The target is S-adenosyl-L-homocysteine hydrolase from Arenibacterium arenosum.

Target sequence, possibly one domain of the enzyme: MVCMPQYELDAALVDWYGERALPGQDGDPTTVWVSPETGTWSVVRYRADGNGCVIASGEDWNKAATRPEVVAALSD

Starting antibody Fv, numbered sequentially along each chain: VH: EVKLVESGEGLVKPGGSLKLSCAASGFTLSIYRMSWVRQTPEKRLDWVAYINPIDGKTYYADTVKGRFTISRDNARNTLYLQMSSLKSEDTAMYYCTRDGRRIPEARMDVWGTGTTVTVSS VL: DIVMTQSQKFMSTSVGDRVSVTCKASQNVYQLLAWYQQKSGQSPKVVIYSITNRASGVPDRFTGSGSGTDFTLTISNVQSEDLAEYFCHQMYSKPETFGGGTKLEIK

Predicted complex (target, then binder):
Amino acid sequence: MVCMPQYELDAALVDWYGERALPGQDGDPTTVWVSPETGTWSVVRYRADGNGCVIASGEDWNKAATRPEVVAALSD
Amino acid sequence: EVKLVESGEGLVKPGGSLKLSCAASGFTLSIYRMSWVRQTPEKRLDWVAYINPIDGKTYYADTVKGRFTISRDNARNTLYLQMSSLKSEDTAMYYCTRDGRRIPEARMDVWGTGTTVTVSS
Amino acid sequence: DIVMTQSQKFMSTSVGDRVSVTCKASQNVYQLLAWYQQKSGQSPKVVIYSITNRASGVPDRFTGSGSGTDFTLTISNVQSEDLAEYFCHQMYSKPETFGGGTKLEIK
């Protein structure tokens, strides 16, 4: 599990991987980031210490969004 | 088979120019972050430049900024490094590299075979 | 820039030994730390990424450890084919930087 300061994590997701947070996730325990161009994705948990942690990631978000292991990660 | 093959080696005088190419096969290079990394005669590895996937935004080491240009040709699946105003400290083996596509896989997972640039009078 | 320091430039060992290559970052690089192996006349190859993960095809005798600023690549049961130079690499902060290398010699 990779963790870093949330500002740095968010910047890397956008800048290096072209991922953007999906809309409508305010208040959720996790935030899903997806690249519209490549389909790569990351599930991030933001912690009270100011770090964000990538708890799941993969490719082809449209397929992955229905897989049980991904659904379970979003519910944690 | 995934591979990267550099070309364009040369011996140039200070102030000269040279263009390096890196042919990618087995993957689409435009969806990866691609880099040039050089190895000096003293074996030190220095990152030179990278180009981001998709939007193609570029970044350069301070030592080469304004002198080198990284680019890619998506139709030819080829990465380039245009070098100008070359200096003796640019003498190195130049590698193109492919980065992992996700933060937990951050690494240079494919390296080319390298091409030599020598800058001397 | 984050300076990556490998304090030992050369290490000498024997087949079957355990050796540890160290790397120190000038500031926290979190888990964005990789190790590369370069044999004479070859390109570097990643052996460890994210501090502890072995790349595909890398033997179990290679292990990575550490956190934050202090990192170690350990080779147990050293084999003659492990003769190489080893580099650490951080990908947390621009510019990405490499350690100066540690050349492992087998006697």

Every structure and binding outcome below was computed, and none was measured.

## Round 1: H:R101L and L:Y92H

The heavy-chain mutation H:R101L and the light-chain mutation L:Y92H sharply reduced predicted binding, so the starting design remained the baseline, the design on which new mutations were made. Originally, H:Arg101 in CDR-H3 had rested on the target's Thr40 and formed a salt bridge with Glu59 (target residues carry no prefix). L:Tyr92 in CDR-L3 had lain against Met4 and Glu8. The variant could not be placed reliably, and either the lost charge or the smaller ring may have been responsible.

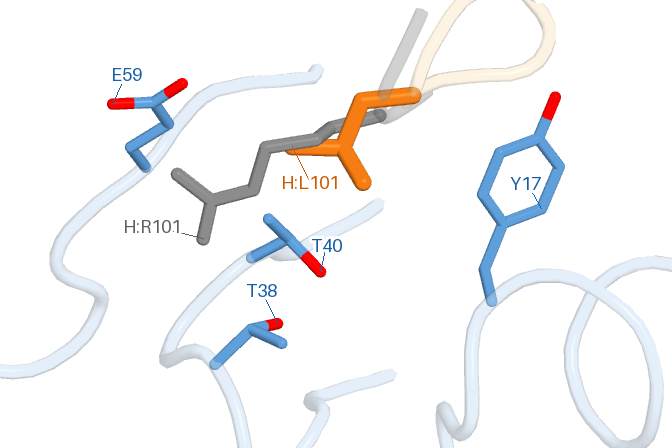
H:R101L near Thr40 and Glu59, with the old side chain in gray, the new one in orange and target residues in blue. In every panel, a dashed line is a polar contact in that particular model; some don't hold up in repeat predictions, and the text doesn't count them.

## Round 2: H:P53H and H:R101L

With H:P53H accompanying H:R101L, predicted binding was essentially unchanged, and the baseline stayed. H:Leu101 kept the Thr40 contact without the salt bridge. In CDR-H2, H:His53 traded proline's contact with Trp16 for packing against Tyr17 and a hydrogen bond to its backbone, while H:Ile54 shifted from Glu37 and Thr38 to Tyr17 and Gly18. The salt bridge was thus dispensable here, perhaps because the new contacts compensated.

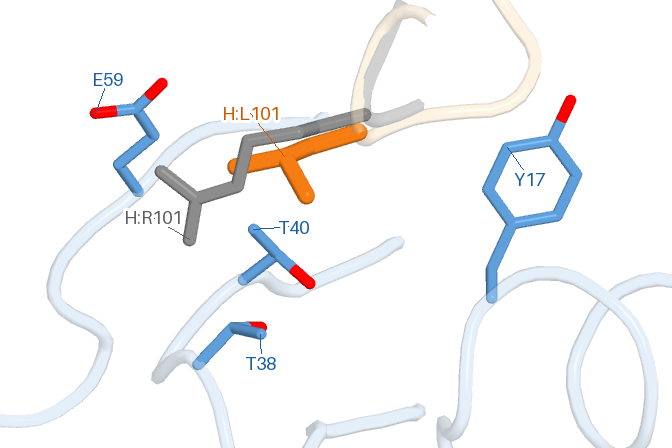
H:R101L beside Tyr17, Thr38, Thr40 and Glu59.

## Round 3: H:P104T and L:Y30H

The pair H:P104T and L:Y30H came out ahead in the prediction and entered the baseline. In CDR-H3, H:Thr104 retained proline's contact with Val54 and added packing and a hydrogen bond to Ser57. Threonine's methyl and hydroxyl groups plausibly suit this partly polar strand surface. In CDR-L1, H:Thr104's companion L:His30 hydrogen-bonded to Glu8, whereas tyrosine had covered Cys3, Met4 and Pro5.

Elsewhere, H:Arg33 and H:Arg101 gained hydrogen bonds to the backbones of Trp16 and Thr38, respectively, while H:Asn52 lost its bond to the Asp15 backbone. Neither mutation could be credited alone.

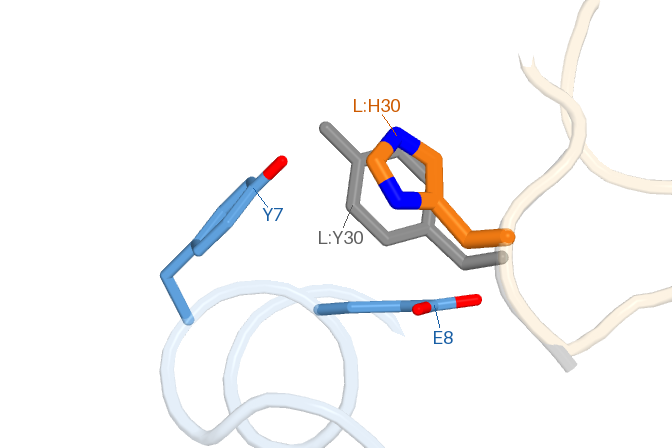
L:Y30H near Tyr7 and Glu8, with the old binder laid onto the new pose.

## Round 4: H:I103H and H:T104M

Predicted affinity decreased steeply with H:I103H and H:T104M, and no dependable binding mode emerged. H:Ile103 had nestled among Val2, Leu13 and Tyr17, a largely hydrophobic patch that probably suits a polar imidazole poorly. Next door, methionine removed the hydroxyl that had bonded to Ser57 and demanded more room.

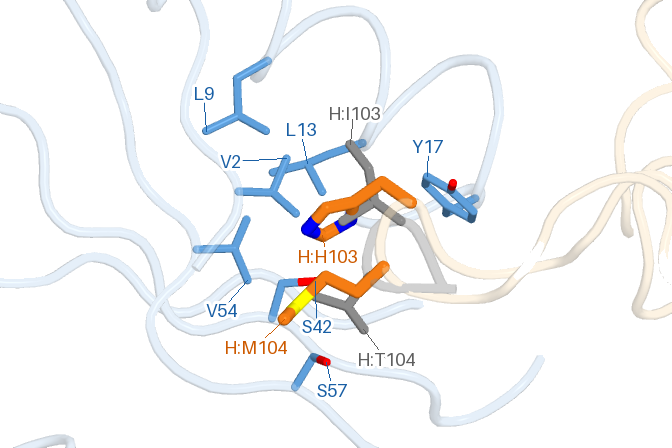
H:I103H and H:T104M among Val2, Leu13, Tyr17, Val54 and Ser57.

## Round 5: H:R33F and L:N53Q

The variant carrying H:R33F and L:N53Q was expected to be a much weaker binder. H:Phe33 in CDR-H1 still touched Trp16 but could not reproduce arginine's hydrogen bond to its backbone, and H:Arg102 lost a bond to Ser57. Neither L:Asn53 nor L:Gln53 in CDR-L2 contacted the target consistently, making the heavy-chain mutation the likelier cause.

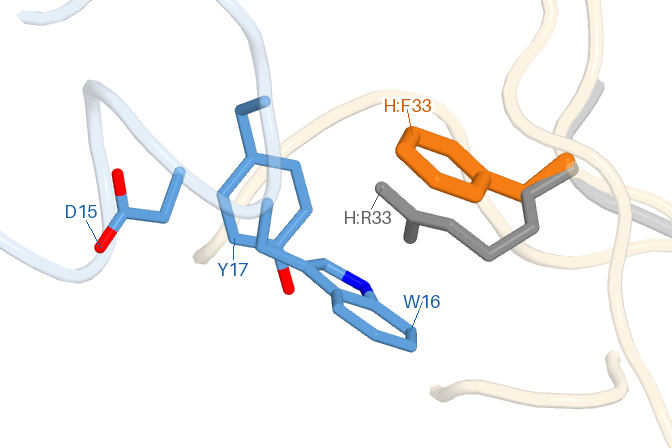
H:R33F beside Asp15, Trp16 and Tyr17.

## Round 6: H:I54R and H:I103V

Together, H:I54R and H:I103V were predicted to destabilize the complex. H:Ile54 had only grazed Glu37 and Thr38, whereas arginine lay against Glu37 and hydrogen-bonded to its backbone. H:Val103, one carbon smaller than isoleucine, kept Leu13 and Tyr17 but no longer reached Val2. Poorer filling of this hydrophobic patch may have outweighed the new bond.

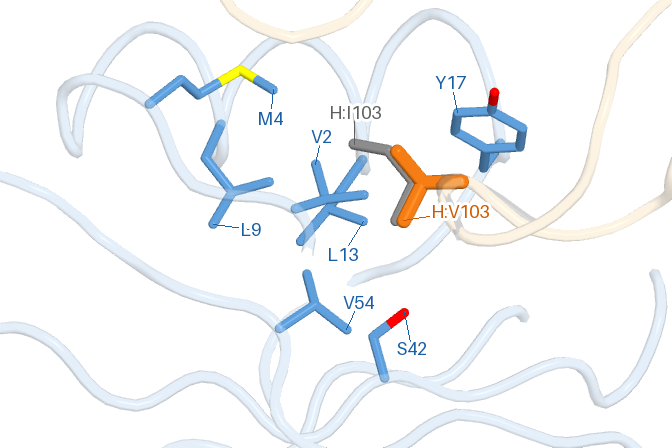
H:I103V with Val2, Leu13 and Tyr17 nearby.

## Round 7: H:Y50F and H:T104F

The mutations H:Y50F and H:T104F fell far behind in the prediction, leaving the antibody's placement uncertain. H:Tyr50 in CDR-H2, which had leaned on Trp16, lost only its hydroxyl. Replacing H:Thr104 both removed the partner for Ser57 and introduced a bulky ring near Val54. As with methionine, crowding was a plausible but unproven explanation.

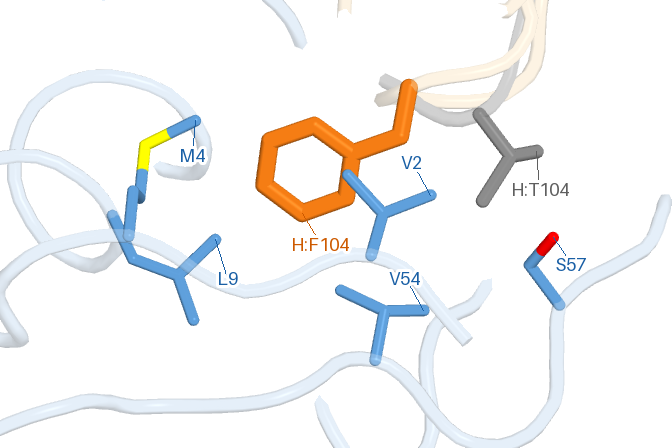
H:T104F near Val2, Met4, Val54 and Ser57.

## Round 8: H:R102Y and L:S50H

Predicted binding was reduced by H:R102Y with L:S50H. In CDR-H3, tyrosine preserved arginine's packing against Thr40, Ser57 and Gly58, but not its hydrogen bonds to the side chain and backbone of Ser57. H:Arg101 also lost its bond to Thr38. In CDR-L2, L:His50 made fuller contact with Val2 than serine had, apparently too little to offset those losses.

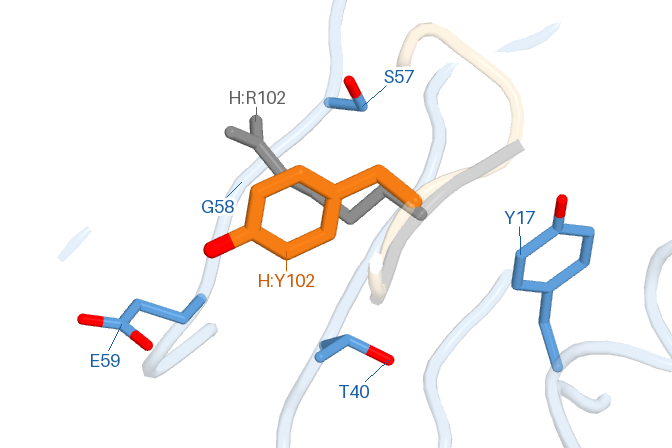
H:R102Y beside Thr40, Ser57 and Gly58.

## Round 9: H:I54D and H:R101T

Introducing H:I54D and H:R101T caused a large decrease in predicted affinity. No trustworthy pose resulted, so only the old contacts offered clues. Aspartate would put a negative charge near Glu37, while threonine is uncharged and probably too short to span Thr38, Thr40 and Glu59 as arginine had.

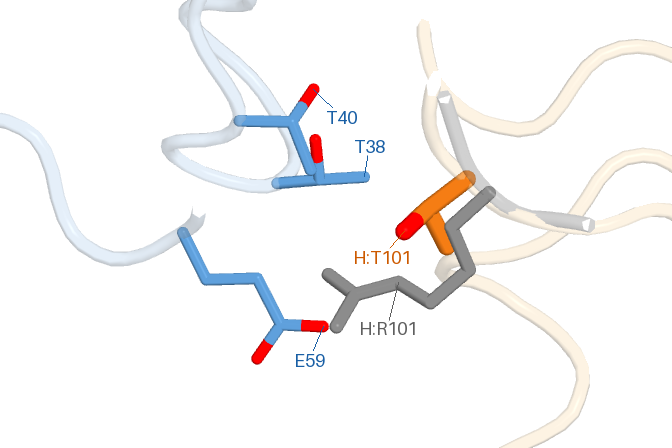
H:R101T near Thr38, Thr40 and Glu59.

## Round 10: L:S50K and L:N53D

The CDR-L2 mutations L:S50K and L:N53D yielded what was expected to be a weaker binder. L:Lys50 settled against Val2, which serine had merely brushed, and L:Asp53, like the asparagine before it, made no lasting target contact. These contacts did not explain the decline.

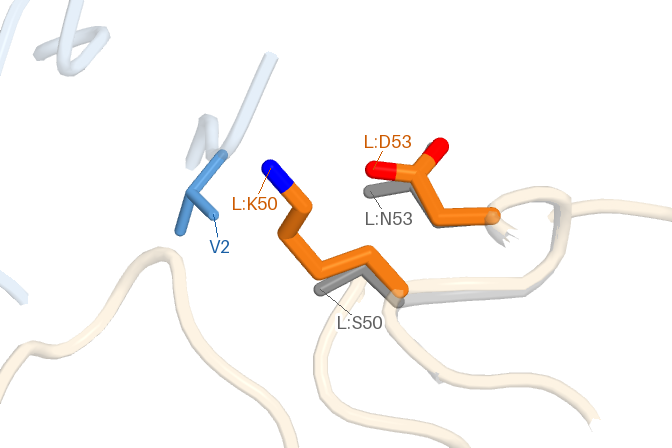
L:S50K and L:N53D with Val2, the old binder superimposed on the new pose.

## Round 11: H:G100L and L:L32Y

Combining H:G100L with L:L32Y was predicted to destabilize the complex severely, and the variant found no well-defined position. H:Gly100 in CDR-H3 had skimmed Tyr17, and L:Leu32 in CDR-L1 had no persistent target contact in this baseline. Both replacements added bulk, which might have crowded the loops, and losing glycine could also have restricted the shape of CDR-H3.

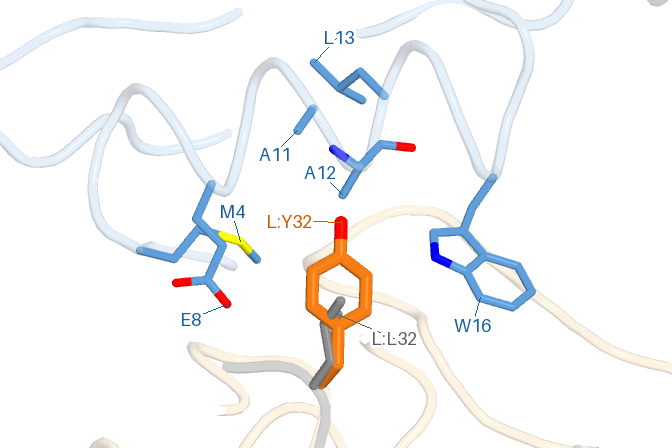
L:L32Y with Met4, Glu8, Ala12 and Trp16, the variant laid onto the earlier design's pose.

## Round 12: H:R102Y and H:R107K

Paired with H:R107K, H:R102Y came out behind in the prediction. Tyrosine again covered Thr40, Ser57 and Gly58 without hydrogen-bonding to Ser57. Further along CDR-H3, H:Arg107 had touched Trp16 and bonded to Tyr17, and the shorter lysine maintained neither contact. Gains in CDR-H2, including a restored bond from H:Asn52 to the Asp15 backbone, seemingly could not make up for the missing guanidinium groups.

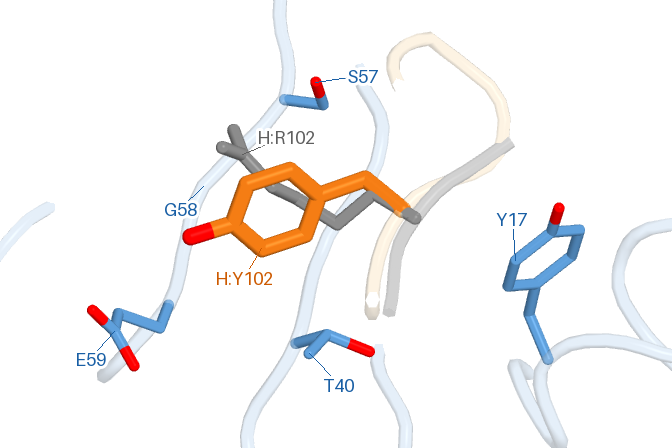
H:R102Y among Tyr17, Thr40, Ser57 and Gly58.

## Round 13: H:R101K and L:Q31L

With H:R101K and L:Q31L, predicted binding was greatly reduced and the complex could not be modelled with confidence. Lysine kept the positive charge, but may have been unable to engage both the Thr38 backbone and Glu59 as arginine had. The cause could equally have been the loss of L:Gln31, which had rested against Cys3 from CDR-L1.

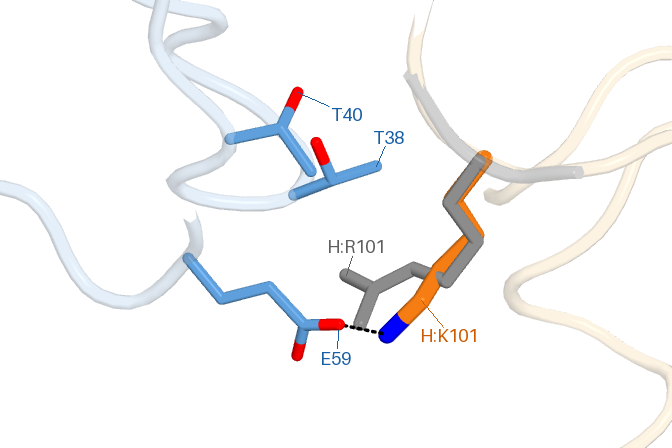
H:R101K beside Thr38, Thr40 and Glu59.

## Round 14: H:R101E and L:S50L

Predicted affinity dropped markedly with H:R101E and L:S50L. H:Glu101 still met Thr40, but a negative charge now faced Glu59 in place of the salt bridge. Neighboring H:Arg102 lost its hydrogen bonds to Ser57, suggesting that repulsion had disturbed the loop. L:Leu50 packed against Val2, as histidine and lysine had, again with no net benefit.

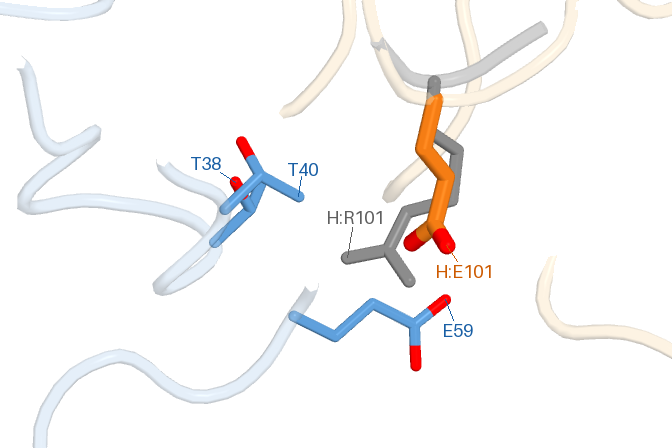
H:R101E with Thr38, Thr40 and Glu59.

## Round 15: H:R101G and L:M91I

A far weaker binder was expected from H:R101G and L:M91I, and its orientation on the target remained unresolved. Glycine removed the entire side chain that had engaged Thr38, Thr40 and Glu59, and may have loosened CDR-H3. L:Met91 in CDR-L3 had scarcely touched Trp16, although a branched replacement could have altered the antibody's own packing.

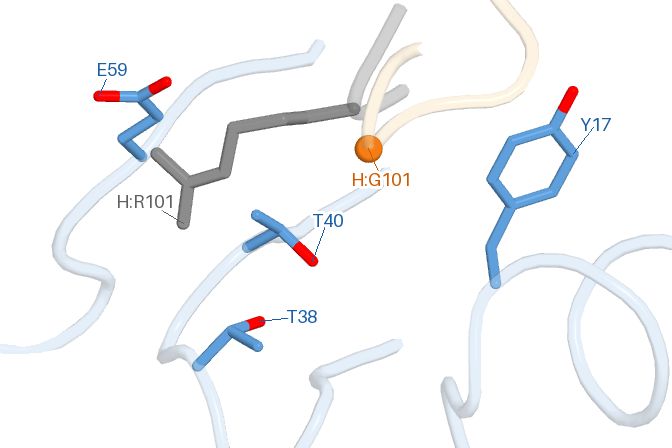
H:R101G near Tyr17, Thr38, Thr40 and Glu59.

## Round 16: H:I54N and L:E96L

Predicted affinity increased with H:I54N and L:E96L, and both joined the baseline. H:Asn54 packed against Glu37, where isoleucine had made only glancing contact, and a neutral amide plausibly suits this acidic loop. In CDR-L3, L:Glu96 had brushed Trp16, while leucine made no regular target contact, so any contribution from it was probably indirect.

Around them, H:Ile31 regained Thr38, H:Pro53 regained Trp16, and L:His30 bonded to the Cys3 backbone. H:Tyr50 left Trp16, and H:Arg33 and H:Arg101 lost their bonds to the target backbone. The two mutations' shares in this exchange could not be separated.

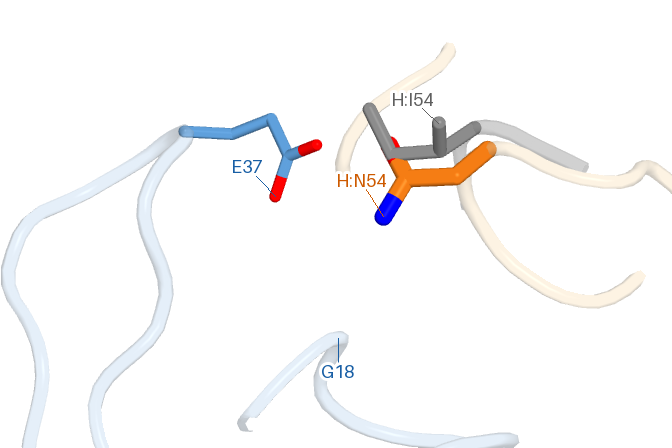
H:I54N near Gly18 and Glu37, with the old binder overlaid on the new pose.

## Round 17: H:R102S and L:Y92R

The combination of H:R102S and L:Y92R reduced predicted binding and was not kept. H:Arg102 had lain along Thr40 and Gly58 and bonded to the Ser57 backbone, whereas serine hardly reached Tyr17 and Ser57. L:Arg92 formed a salt bridge with Glu8, but gave up tyrosine's packing against Met4 and Glu8. The new charge pair apparently did not repay the lost contacts.

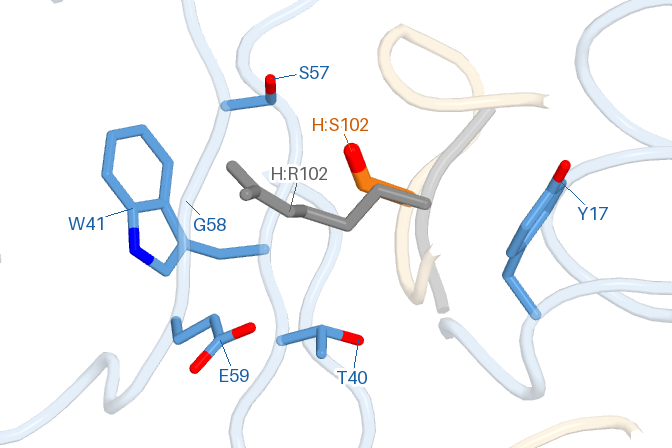
H:R102S beside Tyr17, Thr40, Ser57 and Gly58.

## The resulting design

The best design was the Round 16 baseline, carrying H:I54N, H:P104T, L:Y30H and L:E96L. It was expected to be a much stronger binder than the start, and its interface was modelled with confidence.

Final sequence: VH: EVKLVESGEGLVKPGGSLKLSCAASGFTLSIYRMSWVRQTPEKRLDWVAYINPNDGKTYYADTVKGRFTISRDNARNTLYLQMSSLKSEDTAMYYCTRDGRRITEARMDVWGTGTTVTVSS VL: DIVMTQSQKFMSTSVGDRVSVTCKASQNVHQLLAWYQQKSGQSPKVVIYSITNRASGVPDRFTGSGSGTDFTLTISNVQSEDLAEYFCHQMYSKPLTFGGGTKLEIK

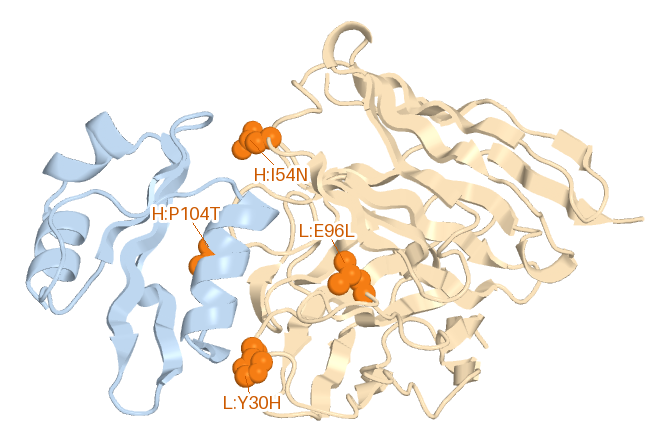
The whole final complex, with the target in pale blue, the binder in pale orange and side chains that differ from the start as orange spheres.

## What this target wants

The predictions favored an interface centered on CDR-H3, although paired mutations left each individual preference an inference. H:Ile103 supplied an aliphatic side chain large enough to reach Val2, Leu13 and Tyr17. H:Thr104 offered a compact shape for Val54 and a hydroxyl for Ser57, while H:Arg102 combined reach with hydrogen bonding to the Ser57 backbone. H:Arg101 was the safest choice against Thr40, though its Glu59 salt bridge was absent from the final model and leucine was tolerated in one pairing.

Around this core, the predictions favored rings able to both pack and hydrogen-bond: L:His30 at Cys3 and Met4, and L:Tyr92 at Met4 and Glu8. They also favored neutral, polar H:Asn54 beside Glu37, with H:Arg33 and H:Pro53 covering Trp16, and L:Gln31 and L:Leu32 covering Val2.

The changes to avoid, by these predictions, were negative charges near Glu37 or Glu59, polar or shorter replacements for H:Ile103, and bulk in place of H:Thr104 or H:Gly100. Extra contact with Val2 from CDR-L2 never accompanied a predicted gain.